# Designing a minibinder against a bacterial cupin

The target was a bacterial Cupin type-2 domain-containing protein.

Target sequence: MKRTALKKLTWHNRFTYVKNVVCEADDLGQKGSRFQIVRFKPGKAIATHYHKKAYEIFYIHSGTGRLVMKGRSYRLQRDDIILCEPGDHHGFHNTGKTDLIVLIFKTNEIPNKDIYW

Starting binder: SELMDMTGRFISFLVFPPSNPAEYRKMLKEGKEALKKLAKNHPELKDDFEPVYKKIDELEKLVAEGASKAKRDAKAAEIRKLLKPIQDKLRQ

Co-folded model of the target and the binder:
């Protein structure tokens, strides 16, 4: 059993946001999979990008902001769930006053190469 | 590679820069130093990165001088155009 909690996580700096990779492929028994949590402070963003192979599920744990996906902008609220398919351009922007925390499950990832800006 | 990741994060930052000029300048300086540190492991890209560093310095100066958003965004776009082919080289 692997057990932790959001408040126990350490956060790794990704320049404009912070991340913890909670479960790697080895934890999940599936190549190309991982479960990670990302945290955007107010005003922080990640520009639109896409993956040629990977799928992602986004779960909005807390905070508000915007998801830009496939050229449209969507307001984010807690408990929103989004499926991002290969080729879907997507980006996050914390337009709110509190941290935007997003839970992310990835599948079919090609590490270090499957990201296009 | 760590350089691939950092170039992408820097591209993303330039699309959504901080509105606070002091924070923008700080992140430009920190990002430049991070790119320089990681690029040491890629001497074959030295000539590719030199104009990147120069334009980062130019953008930092524009921000410090209170240049218009249009001027700052145009300079940021020049930097992003230089970084995208570097990423293509790193992807191979």
């Amino acid at each position: 059993m692997k057990r932790t909690a959001l408040k126990k996580l350490t956060w790794h700096n990704r320049f404009t946001y912070v991340k913890n990779v909670v479960c790697e492929a080895d934890d999940l028994g599936q190549k190309g999979s991982r479960f990670q949590i990302v945290r955007f402070k107010p005003g922080k963003a990640i520009a639109t990008h896409y993956h040629k192979k990977a799928y992602e599920i986004f779960y909005i744990h807390s905070g508000t902001g915007r998801l830009v996906m496939k050229g449209r902008s969507y307001r984010l609220q807690r408990d929103d769930i989004i499926l991002c398919e290969p080729g879907d351009h997507h980006g996050f922007h914390n337009t709110g006053k509190t941290d935007l925390i997003v839970l992310i499950f990835k599948t079919n990832e090609i590490p270090n190469k499957d990201i296009y800006w | 590679s760590e350089l691939m990741d950092m170039t992408g994060r820097f591209i993303s930052f330039l699309v959504f820069p901080p509105s606070n000029p002091a924070e923008y300048r700080k992140m430009l300086k920190e990002g430049k130093e991070a790119l320089k540190k990681l690029a040491k492991n890629h001497p074959e890209l030295k000539d590719d990165f030199e104009p990147v560093y120069k334009k980062i310095d130019e953008l930092e100066k524009l921000v410090a001088e209170g240049a218009s958003k249009a001027k700052r965004d145009a300079k940021a776009a020049e930097i992003r155009k230089l970084l995208k082919p570097i990423q293509d080289k790193l992807r191979q």

Nothing here was measured in a lab, and every structure and outcome is a computed prediction.

## Contacts with target F15, K44 and A47

Step 1 was S1R+M27E, and the predicted binding verdict was unfavorable. Binder M27, on helix 2, had rested against target F15, whereas E27 formed a salt bridge with target K44 instead. At the binder's N-terminus, S1 had grazed target N112 and R1 grazed K113. Trading a hydrophobic contact for a charge pair may have been a poor bargain, though the two mutations weren't tested separately. The starting sequence stayed as the working design, the best so far and the base for the next step.

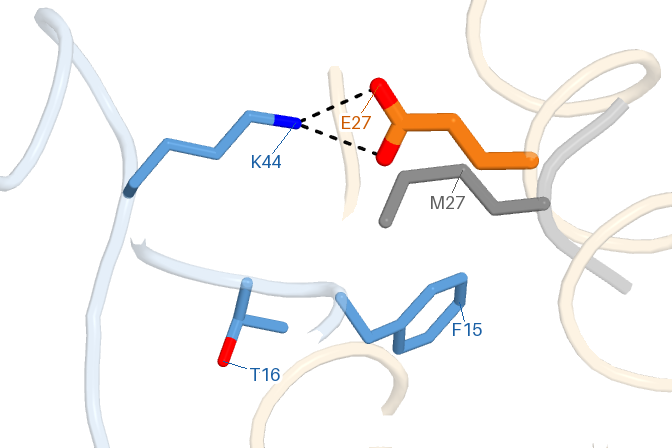
M27E near target F15, T16 and K44, with the old side chain in gray, the new one in orange and target residues in blue. Throughout, dashed lines are the polar contacts of just the one model drawn; some don't hold up in repeat predictions, and the text doesn't count them.

Step 2 tried S12P, and the verdict was a large predicted loss. Binder S12, on helix 1, had hydrogen bonded to the backbone of target A47 and sat against W117. With proline there, the binder could not be placed on the target with any confidence. Proline has no hydroxyl and tends to disrupt helices, so either could have been the trouble.

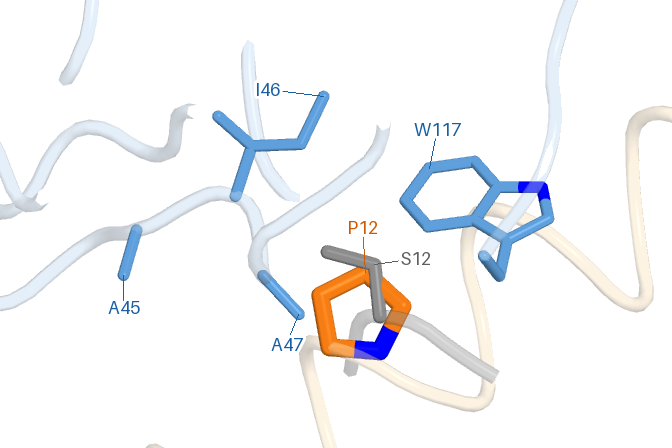
S12P beside target A45, I46, A47 and W117.

In step 3, incorporating S12A was predicted to reduce affinity sharply. Again no reliable bound arrangement emerged. Alanine is comfortable in a helix and is essentially serine without the hydroxyl, so this pointed more directly to the hydrogen bond with target A47 as an anchor. S12 stayed.

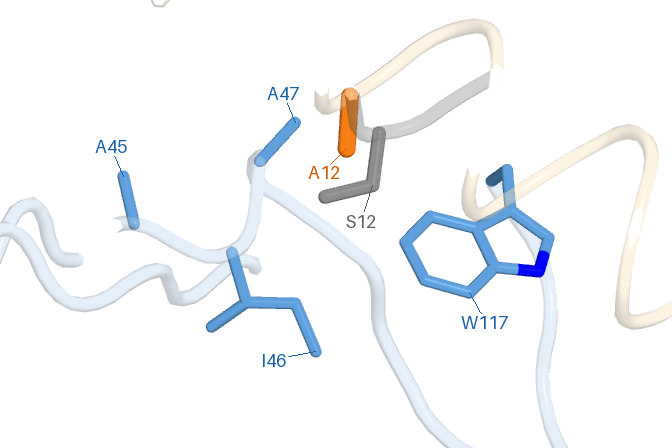
S12A beside target A45, I46, A47 and W117.

## Around target W117 and F15

The step 4 variant, I11E, was predicted to associate less readily than the working design. Both residues only brushed target W117 from helix 1, but the neighbors shifted: binder S12 moved from W117 to target I46, and binder F13 and V15 let go of target T16 and A47, respectively. A carboxylate was probably a poorer neighbor than isoleucine for the tryptophan ring.

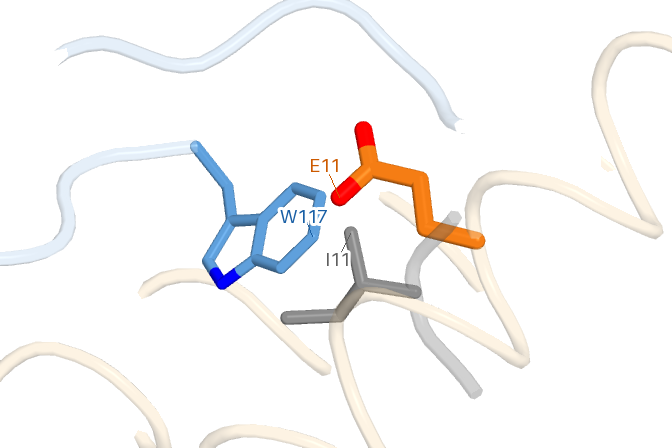
I11E next to target W117.

In step 5, E30M was expected to leave the complex about as strong as before. This helix 2 position only skimmed target F15 with either side chain, so the extra hydrophobicity apparently found little to cover. Binder R91 also lost its hydrogen bond to the target K113 backbone, at no evident cost. The mutation wasn't kept.

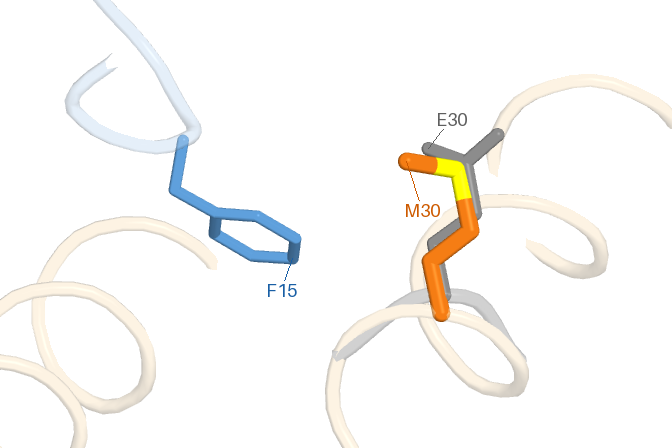
E30M near target F15.

After S1H+E23Q in step 6, the predicted affinity was lower. Binder E23, on helix 2, had formed a salt bridge with target K44, and the uncharged Q23 found no lasting partner. H1 merely grazed target K113. The missing charge pair was a plausible cause, but the pairing with S1H left that unproven. Both were dropped.

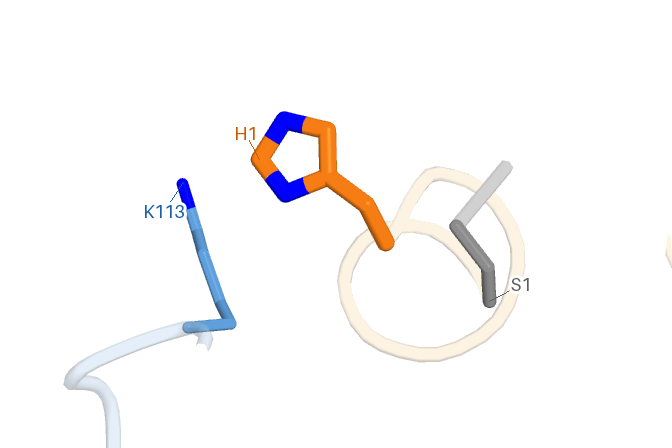
S1H near target K113.

For G31K in step 7, the predicted binding verdict was unfavorable. Binder G31, on helix 2, had hardly reached target F15. The lysine did pack against it, but binder F10 and F13 both lost their contacts with that ring, and F13 lost target T16 too. The long side chain seemed to crowd out two better aromatic partners, so glycine stayed.

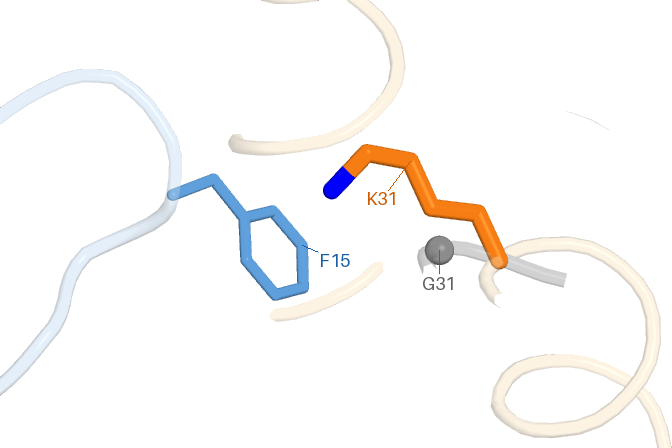
G31K against target F15.

Step 8 was G8S, which came out as a large predicted loss. Binder G8 lay on helix 1, just within reach of target W117, and the serine variant gave no trustworthy docked structure. That left no contacts to read, but a glycine with so little contact can still matter by leaving room.

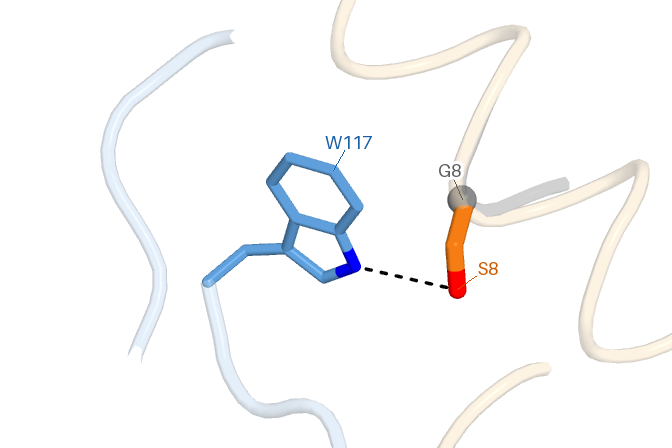
G8S next to target W117.

In step 9, putting in G8V was predicted to cut affinity heavily. Valine did pack against target I115 and W117, but binder S12 came off W117, binder F13 off target T16, and binder F16 off target I46. With both a polar and a nonpolar replacement faring badly, the likeliest reading was that helix 1 needed to approach the target closely here, with no side chain in the way.

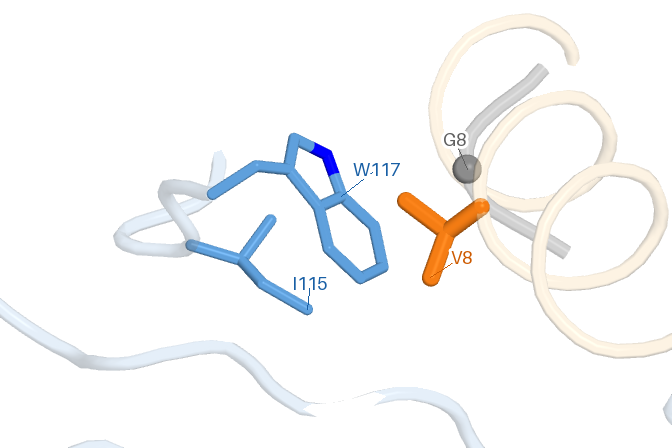
G8V against target I115 and W117.

## The target's R14 loop

The step 10 variant, R9N, was predicted to associate more readily than the working design. Binder R9, on helix 1, had hydrogen bonded to the backbone of target N13 and packed against R14 and F15, but it also held its positive charge close to that of R14. N9 kept the packing on target R14 and hydrogen bonded to its backbone. Relief of charge repulsion was the likely benefit, enough to outweigh a few lost contacts nearby. R9N went into the working design.

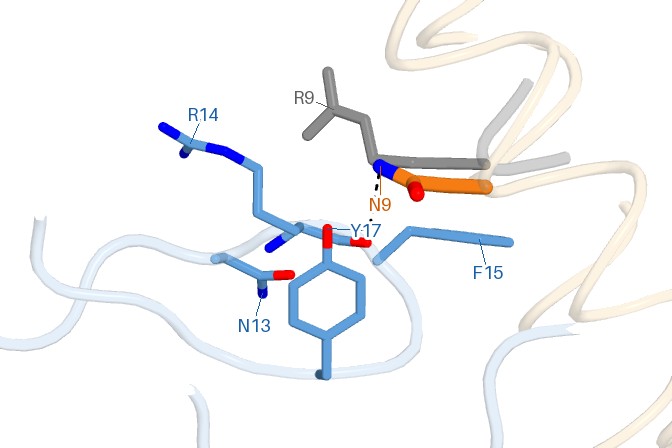
R9N among target N13, R14, F15 and Y17.

In step 11, D5E+F13I was expected to leave the strength of the complex roughly unchanged. Binder D5 had no steady partner, while the longer E5 reached from helix 1 to form salt bridges with target R14 and K19 and a hydrogen bond with Y17. Binder I13 packed on target F15 as the phenylalanine had, but binder F10 lost that contact and N9 lost its packing on target R14. Gains and losses may have canceled, or the new polar contacts may have been worth little. Neither mutation was kept.

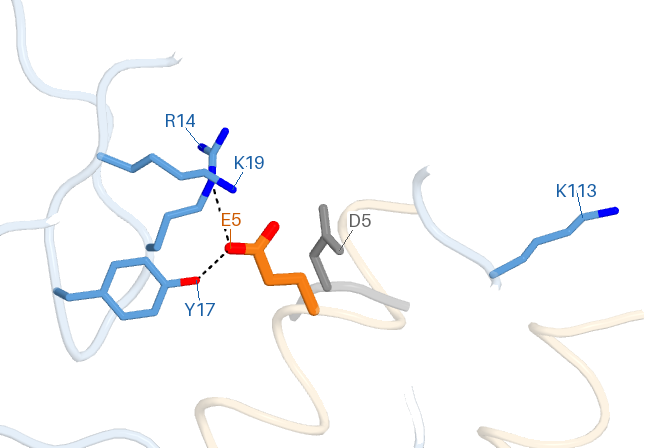
D5E with target R14, Y17, K19 and K113.

## The target's tail, K113 to W117

After M4Y+E60D in step 12, the predicted affinity was higher. Binder M4, on helix 1, had made no consistent contact. Y4 packed against target K113 and hydrogen bonded to the backbone at K113 and I115, a job that suits a ring tipped with a hydroxyl. Binder S12 also regained target W117, and the backbone of binder L90 bonded to target K113. Position 60, on helix 3, had no steady target contact before or after. The new direct contacts were therefore at position 4, although neither mutation was tested alone. Both joined the working design.

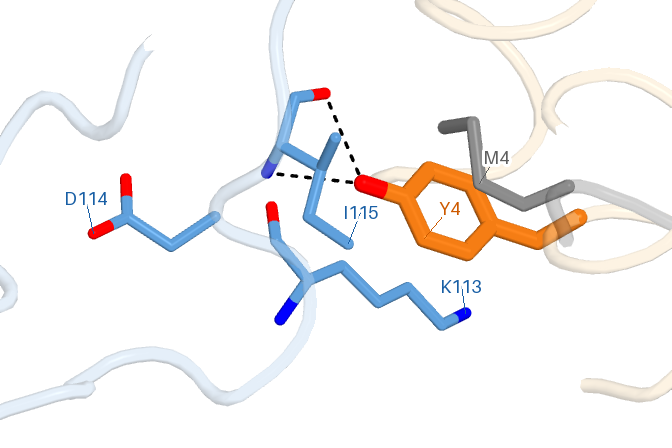
M4Y beside target K113, D114 and I115.

For Y4W+L90Y in step 13, the predicted binding verdict was unfavorable. Binder W4 still packed against target K113 but made neither of the tyrosine's hydrogen bonds. On helix 4, Y90 lost the backbone hydrogen bond that L90 had made to the same lysine. A new salt bridge from binder D5 to target K113 did not make up the difference. Aromatic bulk alone seemed insufficient, with the caveat that both sites changed at once.

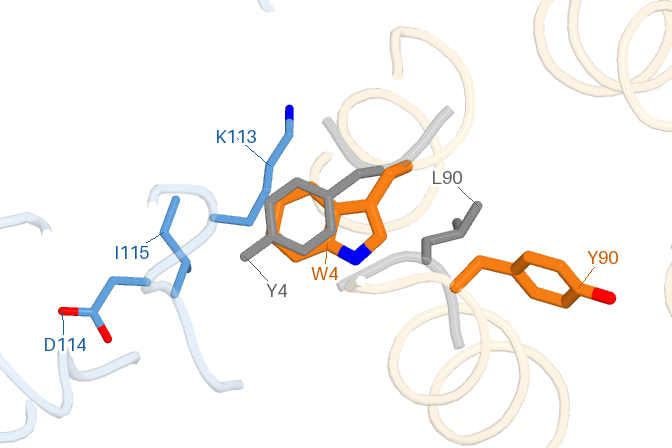
Y4W and L90Y near target K113, D114 and I115.

Step 14 tried Y4R+L90V, and the verdict was a large predicted loss. Binder R4 packed on target K113 and kept the hydrogen bond to the I115 backbone, but not the one to K113. Binder V90 made no stable contact, binder R91 lost its own bond to target K113, and binder I11 and S12 came away from target W117. Placing an arginine against a lysine may have added repulsion, but the blame couldn't be split between the two mutations. Y4 and L90 stayed.

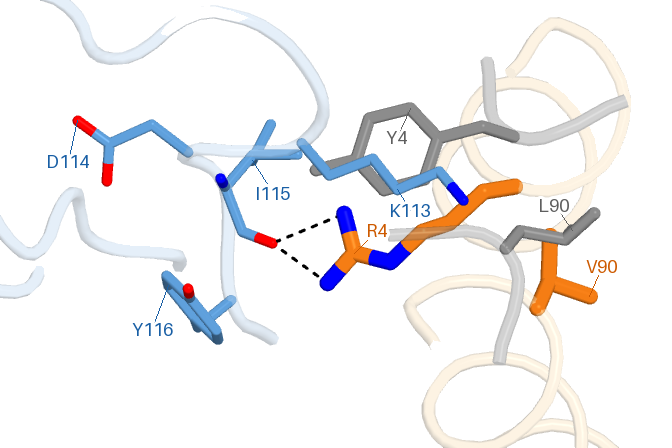
Y4R and L90V near target K113, D114, I115 and Y116.

In step 15, incorporating I11A+R91W was predicted to reduce affinity greatly. Binder I11 packed against target W117 in the working design, and alanine no longer reached it. R91, on helix 4, had hydrogen bonded to the backbone of target K113 and I115 while lying against Y116. W91 packed against target K52, K113 and Y116 and bonded to K113 through its own backbone, but the arginine's side-chain bonds were gone. Binder Y4 also lost its hold on target K113. Broader packing apparently couldn't replace the original fit, and the pair was dropped.

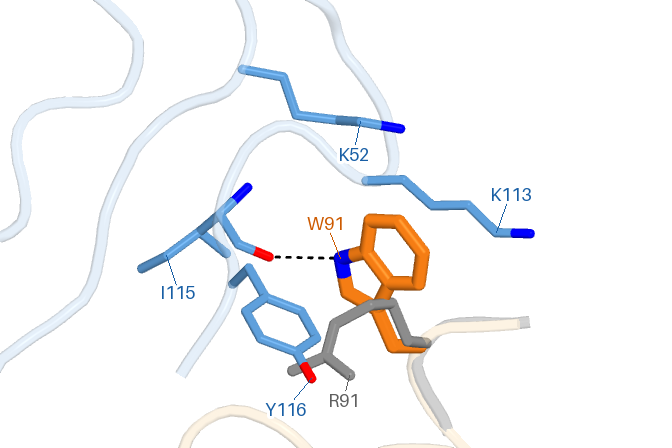
R91W with target K52, K113, I115 and Y116, with the old binder laid onto the new pose.

## The F15 cluster and the W117 side

The step 16 variant, M6A, was predicted to associate far less readily than the working design. Binder M6, on helix 1, had packed against target F15, and alanine fell short of it. Binder F10 lost that ring too, and farther off, binder Y4 lost its hydrogen bond to target K113. The long, flexible methionine probably completed a hydrophobic pocket around F15 and helped seat the whole helix.

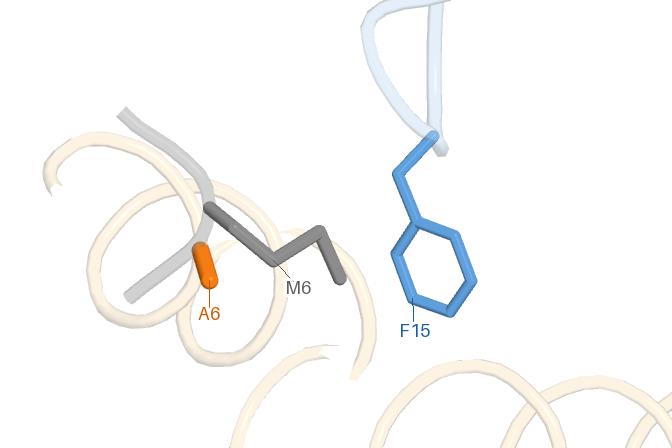
M6A near target F15.

In step 17, S1D+Q87L was expected to weaken the complex. Binder Q87, on helix 4, had hydrogen bonded to target W117. Leucine could only pack against it, and binder I11 lost its own contact with that residue. D1 packed against target K113, which S1 had only grazed, but formed no salt bridge. This side of W117 may prefer a polar partner, though S1D could have contributed. Neither was kept.

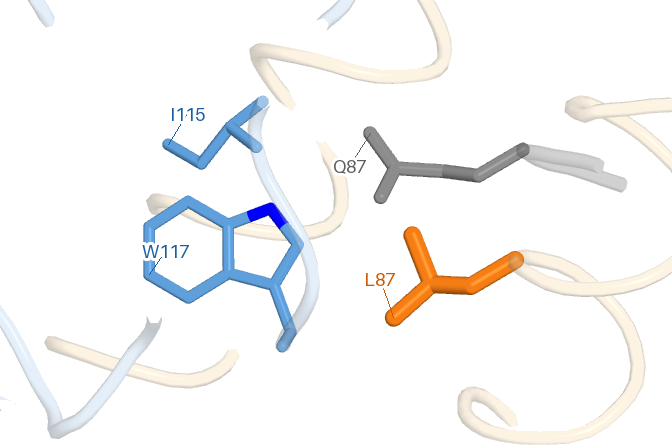
Q87L beside target I115 and W117.

After F10I in step 18, the predicted affinity was much lower. Binder F10, on helix 1, had packed against target F15, while I10 hardly touched it. Binder N9 picked up a contact with that ring, which was evidently no substitute. Isoleucine is hydrophobic too, so the position probably needed the reach and flat face of phenylalanine.

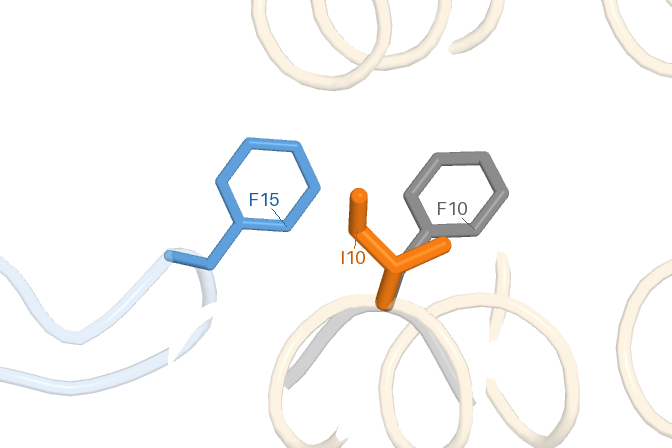
F10I near target F15.

For S12N+E23D in step 19, the predicted binding verdict was strongly unfavorable. Binder N12 kept serine's contacts with target A47 and W117, added hydrogen bonds to T16 and the A45 backbone, and packed against I46. Binder D23, one carbon shorter than glutamate, lost the salt bridge to target K44. The contacts alone didn't explain so large a drop. The missing bridge, a strained fit for the larger asparagine, or both could have been responsible, and the working design stayed as it was.

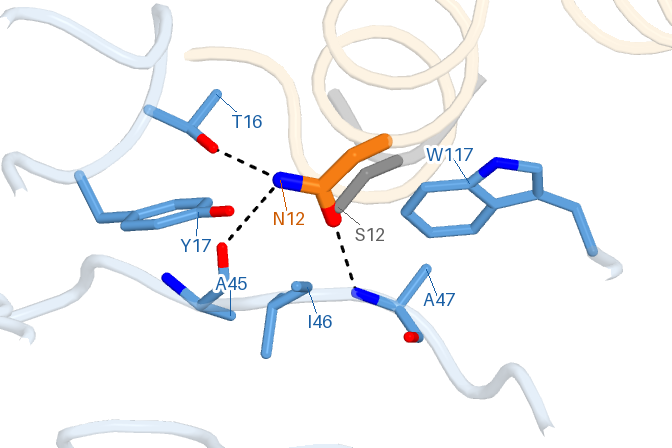
S12N among target T16, Y17, A45, I46, A47 and W117.

## What this target wants

The best design overall came from step 12 and carried M4Y+R9N+E60D. It was predicted to bind far better than the starting design, with a confidently modelled interface.

Final binder: SELYDMTGNFISFLVFPPSNPAEYRKMLKEGKEALKKLAKNHPELKDDFEPVYKKIDELDKLVAEGASKAKRDAKAAEIRKLLKPIQDKLRQ

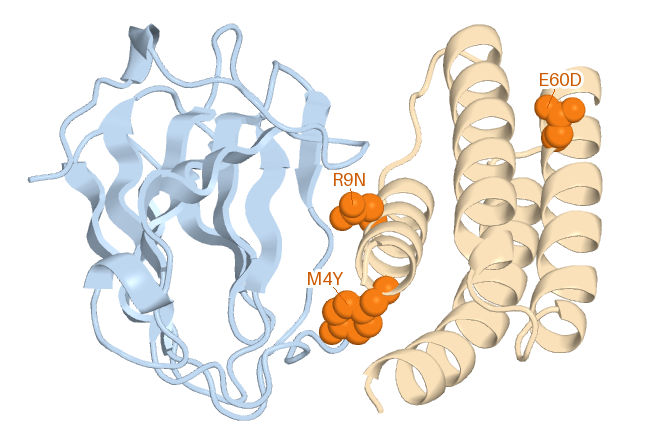
The whole final complex, with the target in pale blue, the binder in pale orange and the side chains that differ from the start as orange spheres.

The predictions favored a hydrophobic cradle for target F15, built from binder M6, F10, F13 and M27. The long methionine at 6 and the aromatic ring at 10 had the clearest support, while position 13 tolerated isoleucine in the company of D5E. Next to target R14, they favored a neutral, polar asparagine at binder position 9 over arginine.

Along target A45 to A47, the favored arrangement was binder S12 hydrogen bonding to the backbone, with V15 and F16 packing alongside. Binder E23 supplied a salt bridge to target K44, and both variants that lost it fared worse, though each carried a second mutation.

For the target's tail, the predictions favored side chains that both pack and bond to exposed backbone, namely binder Y4 and R91. Binder L90 added a backbone bond to target K113, and target W117 was held by I11 packing and hydrogen bonds from K84 and Q87. Much of that evidence came from paired mutations.

The things to avoid, going by these predictions, were a side chain at binder position 8, a long one at 31, loss of the small hydroxyl at 12, an acid at 11, positive charge beside target R14, and shortening the residues at 6 and 10. Extra contacts were no guarantee of improvement, especially when they displaced those already holding target F15 and W117.